# A helical minibinder against the anti-sigma F factor antagonist

The starting design, a 73-residue minibinder, lays two helices against a largely helical patch of the anti-sigma F factor antagonist from Eubacteriales.

Target: MNLEKKIERLTLFLRLDGELDMHTSDLVRQAIDIEIEKRGIRTVILNLQNVQFIDSSGLGVILGRYKKLLSLGGKLKITNVPPNVYKIMELSGLPKIINFYDDETHAYEEGRRA

Starting design: MSRVDVISSLLASFLSTMDDDDSEFFEEVFLRLTAGDAELIERIARRVLRRLRGSRRLRRRFRRVYRRVRRRL

This is the structural model for those sequences.
Amino acid sequence: MNLEKKIERLTLFLRLDGELDMHTSDLVRQAIDIEIEKRGIRTVILNLQNVQFIDSSGLGVILGRYKKLLSLGGKLKITNVPPNVYKIMELSGLPKIINFYDDETHAYEEGRRA
Amino acid sequence: MSRVDVISSLLASFLSTMDDDDSEFFEEVFLRLTAGDAELIERIARRVLRRLRGSRRLRRRFRRVYRRVRRRL
Repeated sequence: MNLEKKIERLTLFLRLDGELDMHTSDLVRQAIDIEIEKRGIRTVILNLQNVQFIDSSGLGVILGRYKKLLSLGGKLKITNVPPNVYKIMELSGLPKIINFYDDETHAYEEGRRA
Repeated sequence: MSRVDVISSLLASFLSTMDDDDSEFFEEVFLRLTAGDAELIERIARRVLRRLRGSRRLRRRFRRVYRRVRRRL
């Protein structure tokens, strides 16, 4: 799994490439937690465009980072979810809890206008 | 793969990595994902406990949370 980070005005754009599972979940957790700790990041936009597979460990790390950001007064937003990955996330019910957007621009702008 | 399978897997995975002070959040998630449906909640709870067969600690932790979820119905 490869991670791309971009930071704009205290928003972390985290772009995942690969499979999100028990072997990669800690990498994603650490990538988010470092930016919260060192840079005071409170909004994370998680881009799943290049994620081919997700399992319960991947869903769990997403939920856990959502909880952590929420406890700090922040937000986790999800974007660009491929159809096969979205089916699993929808069955889990995560879209009832975490906000999903078509792309990073919509996710970034919605938070600035609300 | 059924909704019960996916939700129970998520809850078991999250329970195994969460801190003690995450239990109230876990309860809210459990209720939100099931829309408070008592039958669905019971089916998921049975599946979570099966998934946690290897850990008495996690089963006890889950039973505590499940009891609180049941009281809120």

On binder helix 1, V6 rests on target L91 and S92, I7 on S92, L10 on L59 and L94, S13 on S56, and F14 on L63 and G64. Binder R3 lies near target K96, another positive charge. On helix 2, D22 forms a salt bridge with target K67, F25 meets L63, Y66 and K67, V29 spans L63 and I97, R32 leans on I97, and L33 covers G93 and I97.

Every structure and outcome here is computed, and none comes from an experiment. All substitutions are in the binder, each made on the running best, initially the starting design.

## Across the two contact helices

After R3L, S13P and D22R, does the binder attach better than before?

Result: No, it is predicted to attach far less well, and it has no reliable placement. Proline probably distorts helix 1 beside target S56, while R22 replaces the salt-bridge partner of target K67 with a like charge. Either could outweigh removing the charge near target K96.

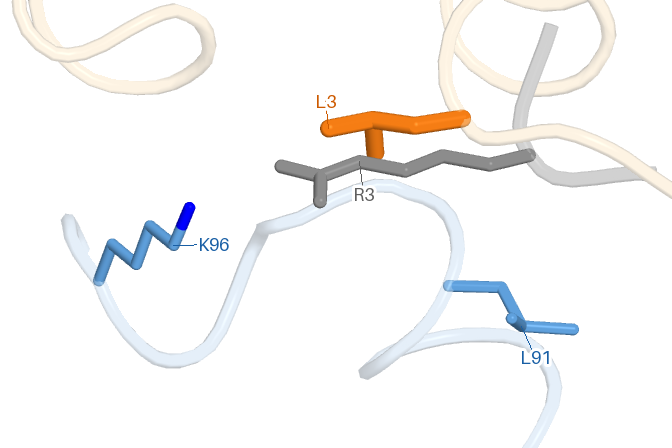
R3L near target L91 and K96, with the old side chain gray, the new one orange and target residues blue. Each close-up shows one of several predicted models, with close polar atoms joined by dashes; some don't hold up in repeat predictions, and the text doesn't count them.

How does the R3N, T17R and F25R variant stack up against the running best?

Result: Far behind it in predicted binding, with its position uncertain. Binder T17, on helix 1, has no steady contact to lose. F25R is a likelier cause, exchanging an aromatic ring for a positive charge beside target L63 and K67.

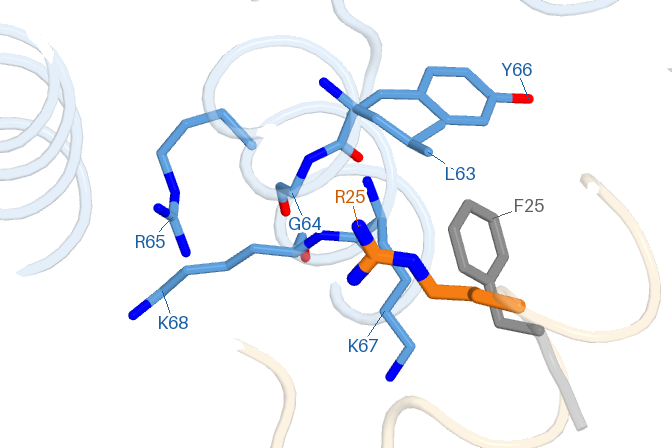
F25R, laid onto the earlier design's pose, with target L63, Y66, K67 and their neighbors.

Is the F14H, T17I and R32D variant a gain or a loss?

Result: Seemingly a large loss in modelled binding. H14 only grazes target G60, L63 and G64, suggesting that a smaller, polar ring covers this surface poorly. I17 finds no steady partner, and D32 still meets target I97. A new hydrogen bond from binder S9 to target S56 and contact between L10 and target L63 do not compensate.

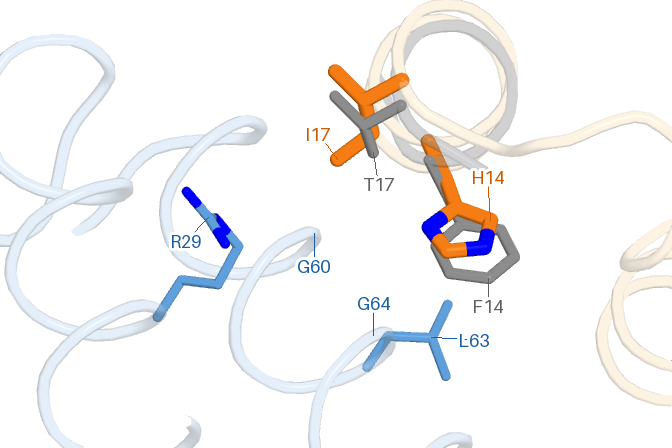
F14H and T17I with target R29, G60, L63 and G64.

What's the binding outcome of V6S, T17V and F25L?

Result: A large predicted reduction, without a dependable pose. Serine offers target L91 less nonpolar surface than valine does, and leucine lacks the flat ring that lies against target Y66. Either may matter.

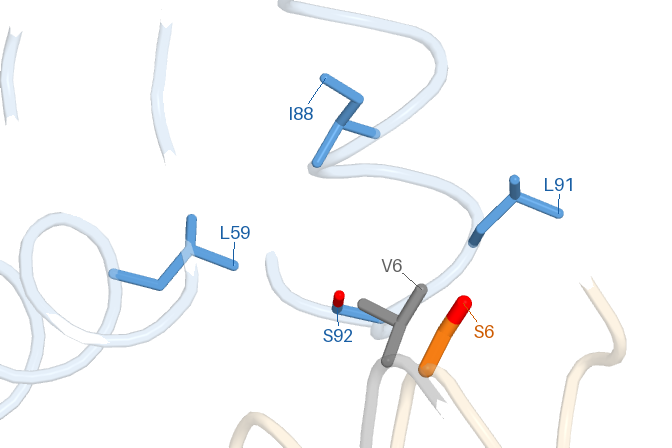
V6S with target L59, I88, L91 and S92.

Does the binder attach better after F25T, R32H and L33V?

Result: No, it is expected to attach far less well, and where it sits is unclear. All three helix 2 side chains shorten, plausibly uncovering both target L63 and I97.

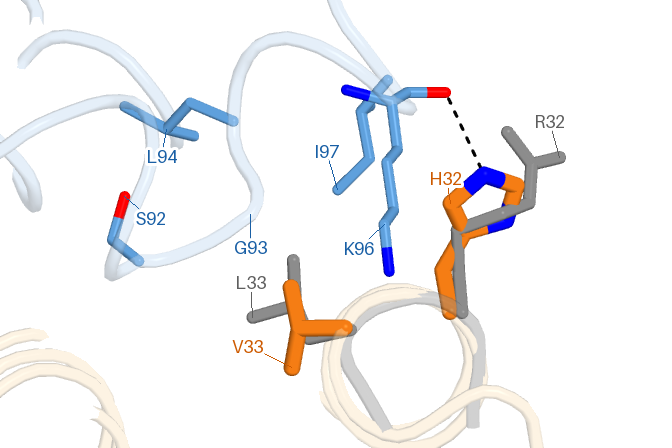
L33V and R32H with target S92, G93, L94, K96 and I97.

Where do R3K and F25H leave the binder relative to the running best?

Result: Far behind it in computed binding, with no trustworthy placement. R3K preserves the charge near target K96, so suspicion falls on F25H. A ring alone may not suffice against target L63 and Y66 if it is polar.

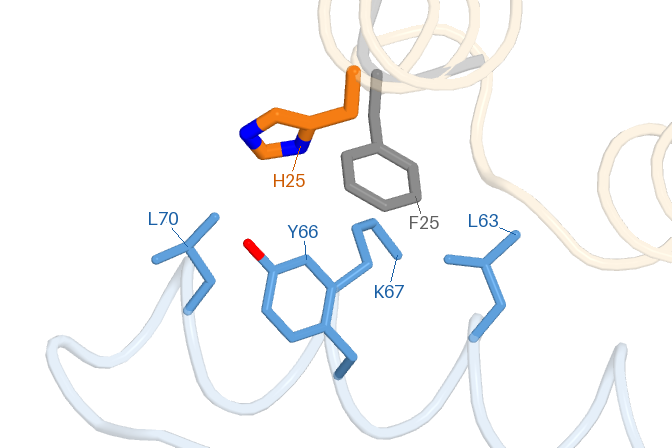
F25H with target L63, Y66, K67 and L70.

## The edges near target S56 and K96

Do S13H, T17Y and R32Y amount to a gain or a loss?

Result: A large predicted loss. H13 keeps target S56 and adds a hydrogen bond to S57, Y17 reaches target G60, and Y32 keeps target I97 while hydrogen-bonding to the K96 backbone. Binder L10, however, loses target L94. Bulky edge residues may unseat the center, though the contacts hardly explain so large a drop.

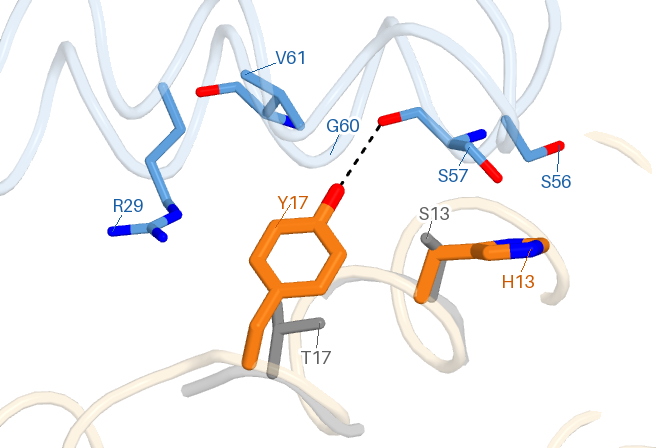
S13H and T17Y with target R29, S56, S57, G60 and V61.

What happens to binding with R3Q, S9D and S13T?

Result: A predicted improvement, and all three helix 1 substitutions enter the running best. T13 stays against target S56 and adds a hydrogen bond to it. Q3 brushes target L91 and removes a likely repulsion with K96, while D9, like the serine before it, only skims target S56. The credit cannot be assigned to any one change.

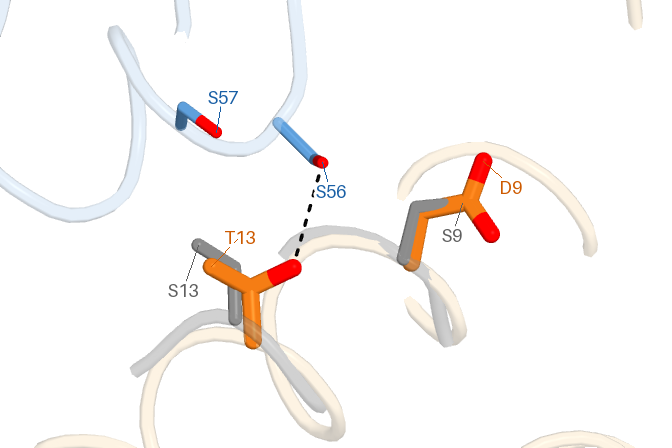
S13T and S9D with target S56 and S57.

After L33I and A35G, does the binder attach better?

Result: Yes, it is predicted to attach better, and both substitutions carry forward. In the preceding design L33 touches target G93, L94 and I97; I33 keeps only G93 and I97. Loop position 35 grazes target K96 before and after. Isoleucine's shape or glycine's flexibility might ease the fit, but the contacts do not explain the gain.

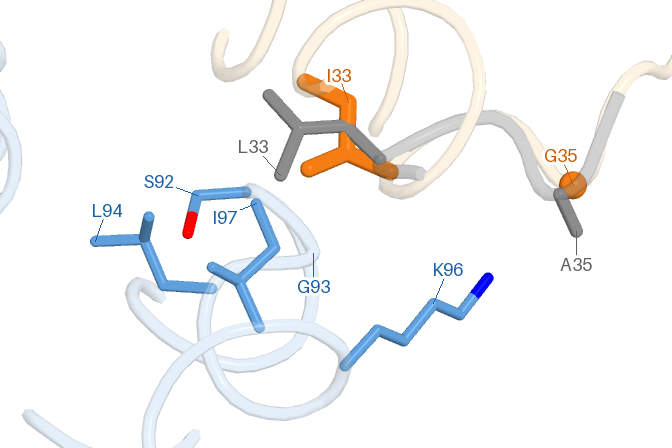
L33I and A35G with target S92, G93, L94, K96 and I97.

## The nonpolar face and its margins

How does the F14H, V29I and I33V variant compare with the running best?

Result: Behind it in predicted binding. H14 keeps target L63 but loses G64, V33 trades target I97 for S92, and I29 retains valine's partners. Binder T13 also stops resting on target S56. Thinner nonpolar coverage at positions 14 and 33 is a plausible cause.

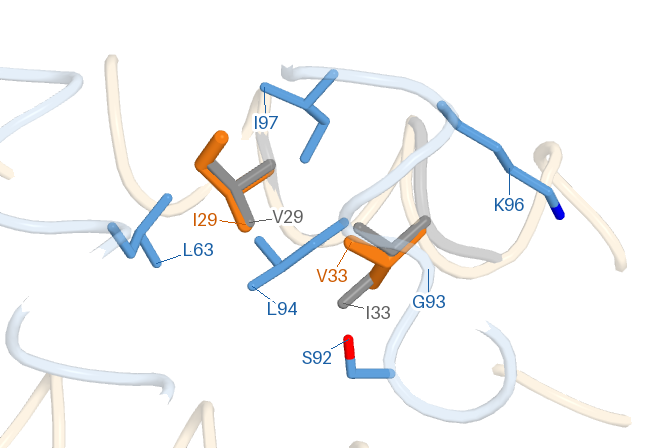
I33V and V29I with target L63, S92, G93, L94, K96 and I97.

Is the M1P, D9S and D20E variant a gain or a loss?

Result: Seemingly neither; the prediction is a wash, and the running best stands. At the binder's tip, P1 settles on target I88, whereas methionine brushes L91. Position 9 still skims target S56, and position 20, on helix 2, still lacks a steady partner. These sites appear peripheral.

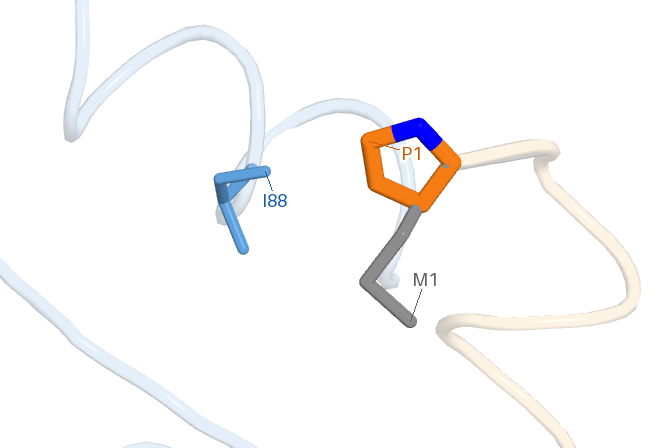
M1P with target I88.

What's the binding outcome of I7L, F25A and R32I?

Result: A large computed reduction, with no reliable pose. Alanine removes the ring lying against target L63, Y66 and K67. Isoleucine's side chain cannot supply the hydrogen bond that R32 now makes to the backbone of target K96, and L7 changes the shape offered to target S92. Any of these may contribute.

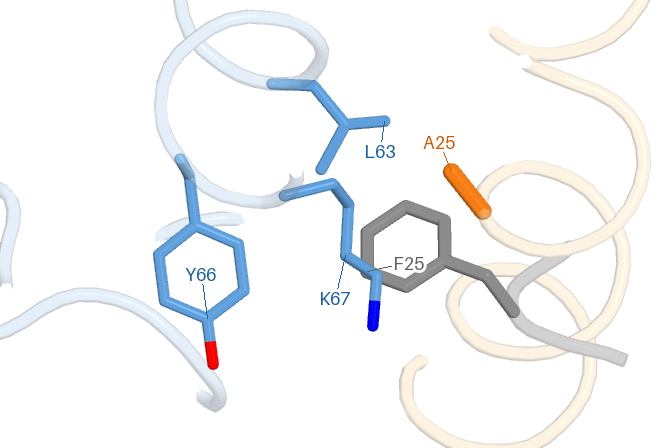
F25A with target L63, Y66 and K67.

Do L10Y and F25V make the binder attach better?

Result: No, it is modelled as attaching far less well. Y10 keeps target L59, L63 and L94, adds S56 and S92, and hydrogen-bonds to the S92 backbone. But V25 retains only target K67, and T13 no longer rests on target S56. Losing the ring at 25 may outweigh tyrosine's additions, or tyrosine itself may crowd the interface.

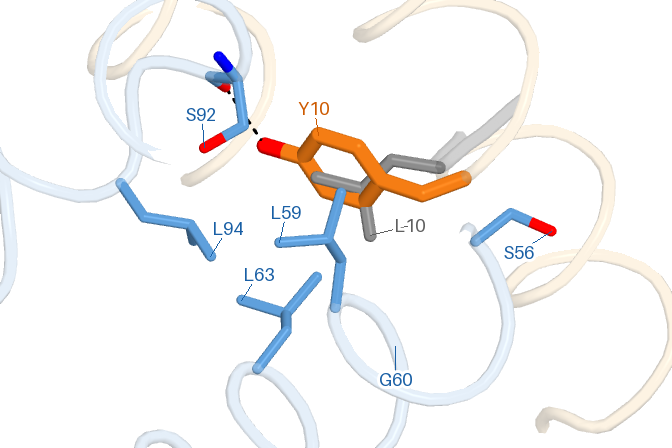
L10Y with target S56, L59, G60, L63, S92 and L94.

How does the V6D, D9T and F25E variant stack up?

Result: Far behind the running best in predicted binding, with its placement unresolved. Position 9 has little contact to lose, but D6 and E25 put charges where nonpolar side chains meet target L91 and L63. Burying carboxylates is probably too costly, even with target K67 nearby.

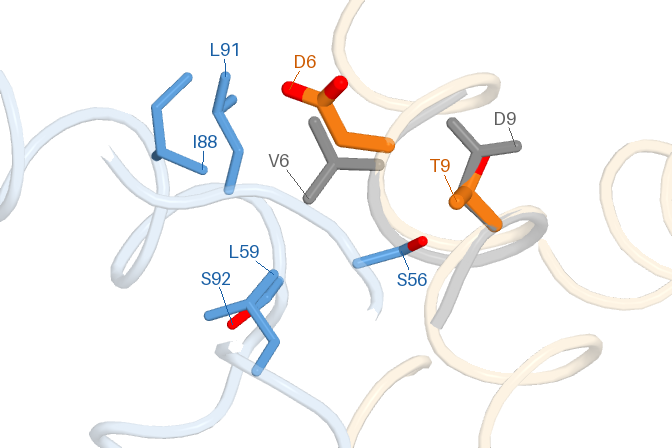
V6D and D9T, laid onto the earlier design's pose, with target S56, L59, I88, L91 and S92.

Are V29E and R32K a gain or a loss?

Result: Seemingly a loss in computed binding. Both residues still touch target I97, but E29 loses L63 and K32 loses the hydrogen bond to the K96 backbone. Glutamate likely suits this nonpolar spot poorly, and lysine keeps arginine's charge without its hydrogen-bonding geometry.

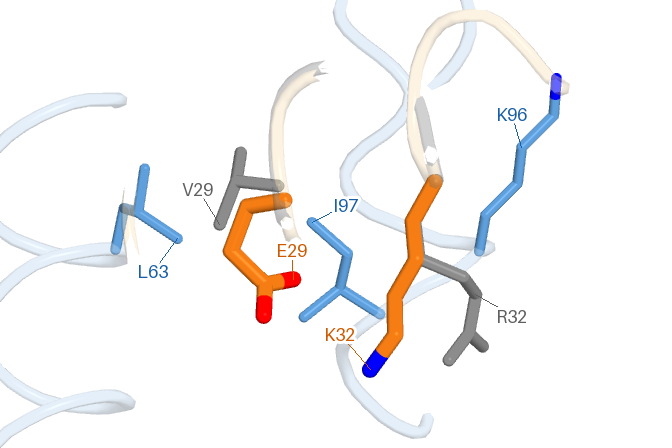
V29E and R32K with target L63, K96 and I97.

What do F14I, F25L and R32M do to binding?

Result: They bring a large predicted reduction and leave the pose uncertain. Both rings flanking target L63 are gone, and methionine cannot donate arginine's hydrogen bond to target K96. All three replacements are nonpolar, which suggests that hydrophobicity alone is not enough.

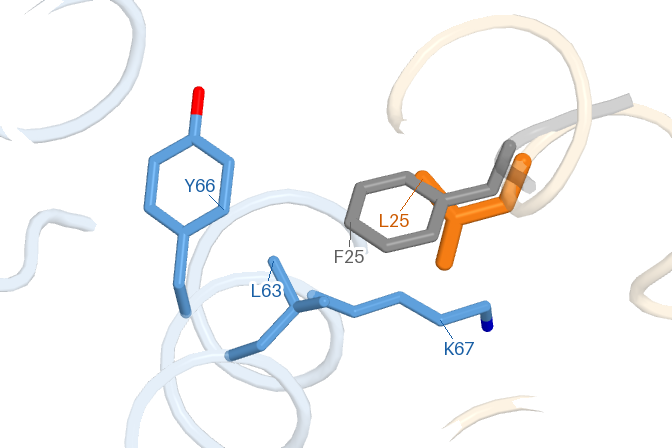
F25L, laid onto the earlier design's pose, with target L63, Y66 and K67.

## The whole interface

The overall best design carries R3Q, S9D, S13T, L33I and A35G. It is predicted to bind better than the start, with a confidently modelled interface.

Final design: MSQVDVISDLLATFLSTMDDDDSEFFEEVFLRITGGDAELIERIARRVLRRLRGSRRLRRRFRRVYRRVRRRL

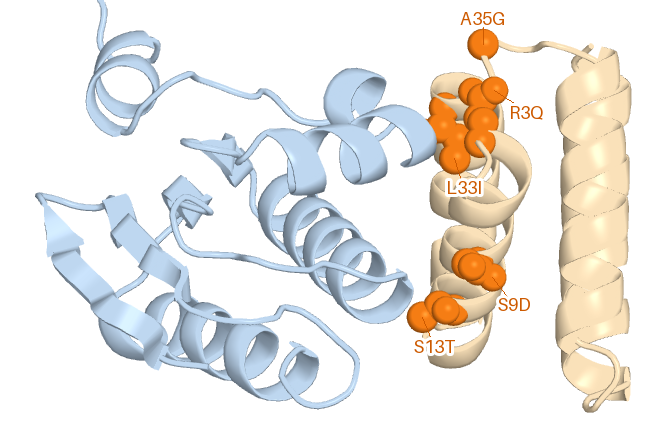
The final complex, with the target pale blue, the binder pale orange and side chains that differ from the start as orange spheres.

What does this target want from a binder? The predictions favor a nonpolar face with phenylalanine at binder positions 14 and 25, around target L63. Every variant replacing F25 fares far worse, and every one replacing F14 falls behind, although neither residue is ever changed alone. Aliphatic V6, I7, L10, V29 and I33 complete the face over target L59, L63, L91 to L94, and I97.

Around it, the favored design has threonine at 13 hydrogen-bonding to target S56, an acid at 22 pairing with target K67, arginine at 32 reaching the backbone of target K96, and a neutral residue at 3.

The predictions argue against charged or polar residues on the nonpolar face, proline within helix 1, positive charge facing target K67, and several bulky additions at the edges together. Extra contacts do not by themselves mean better predicted binding.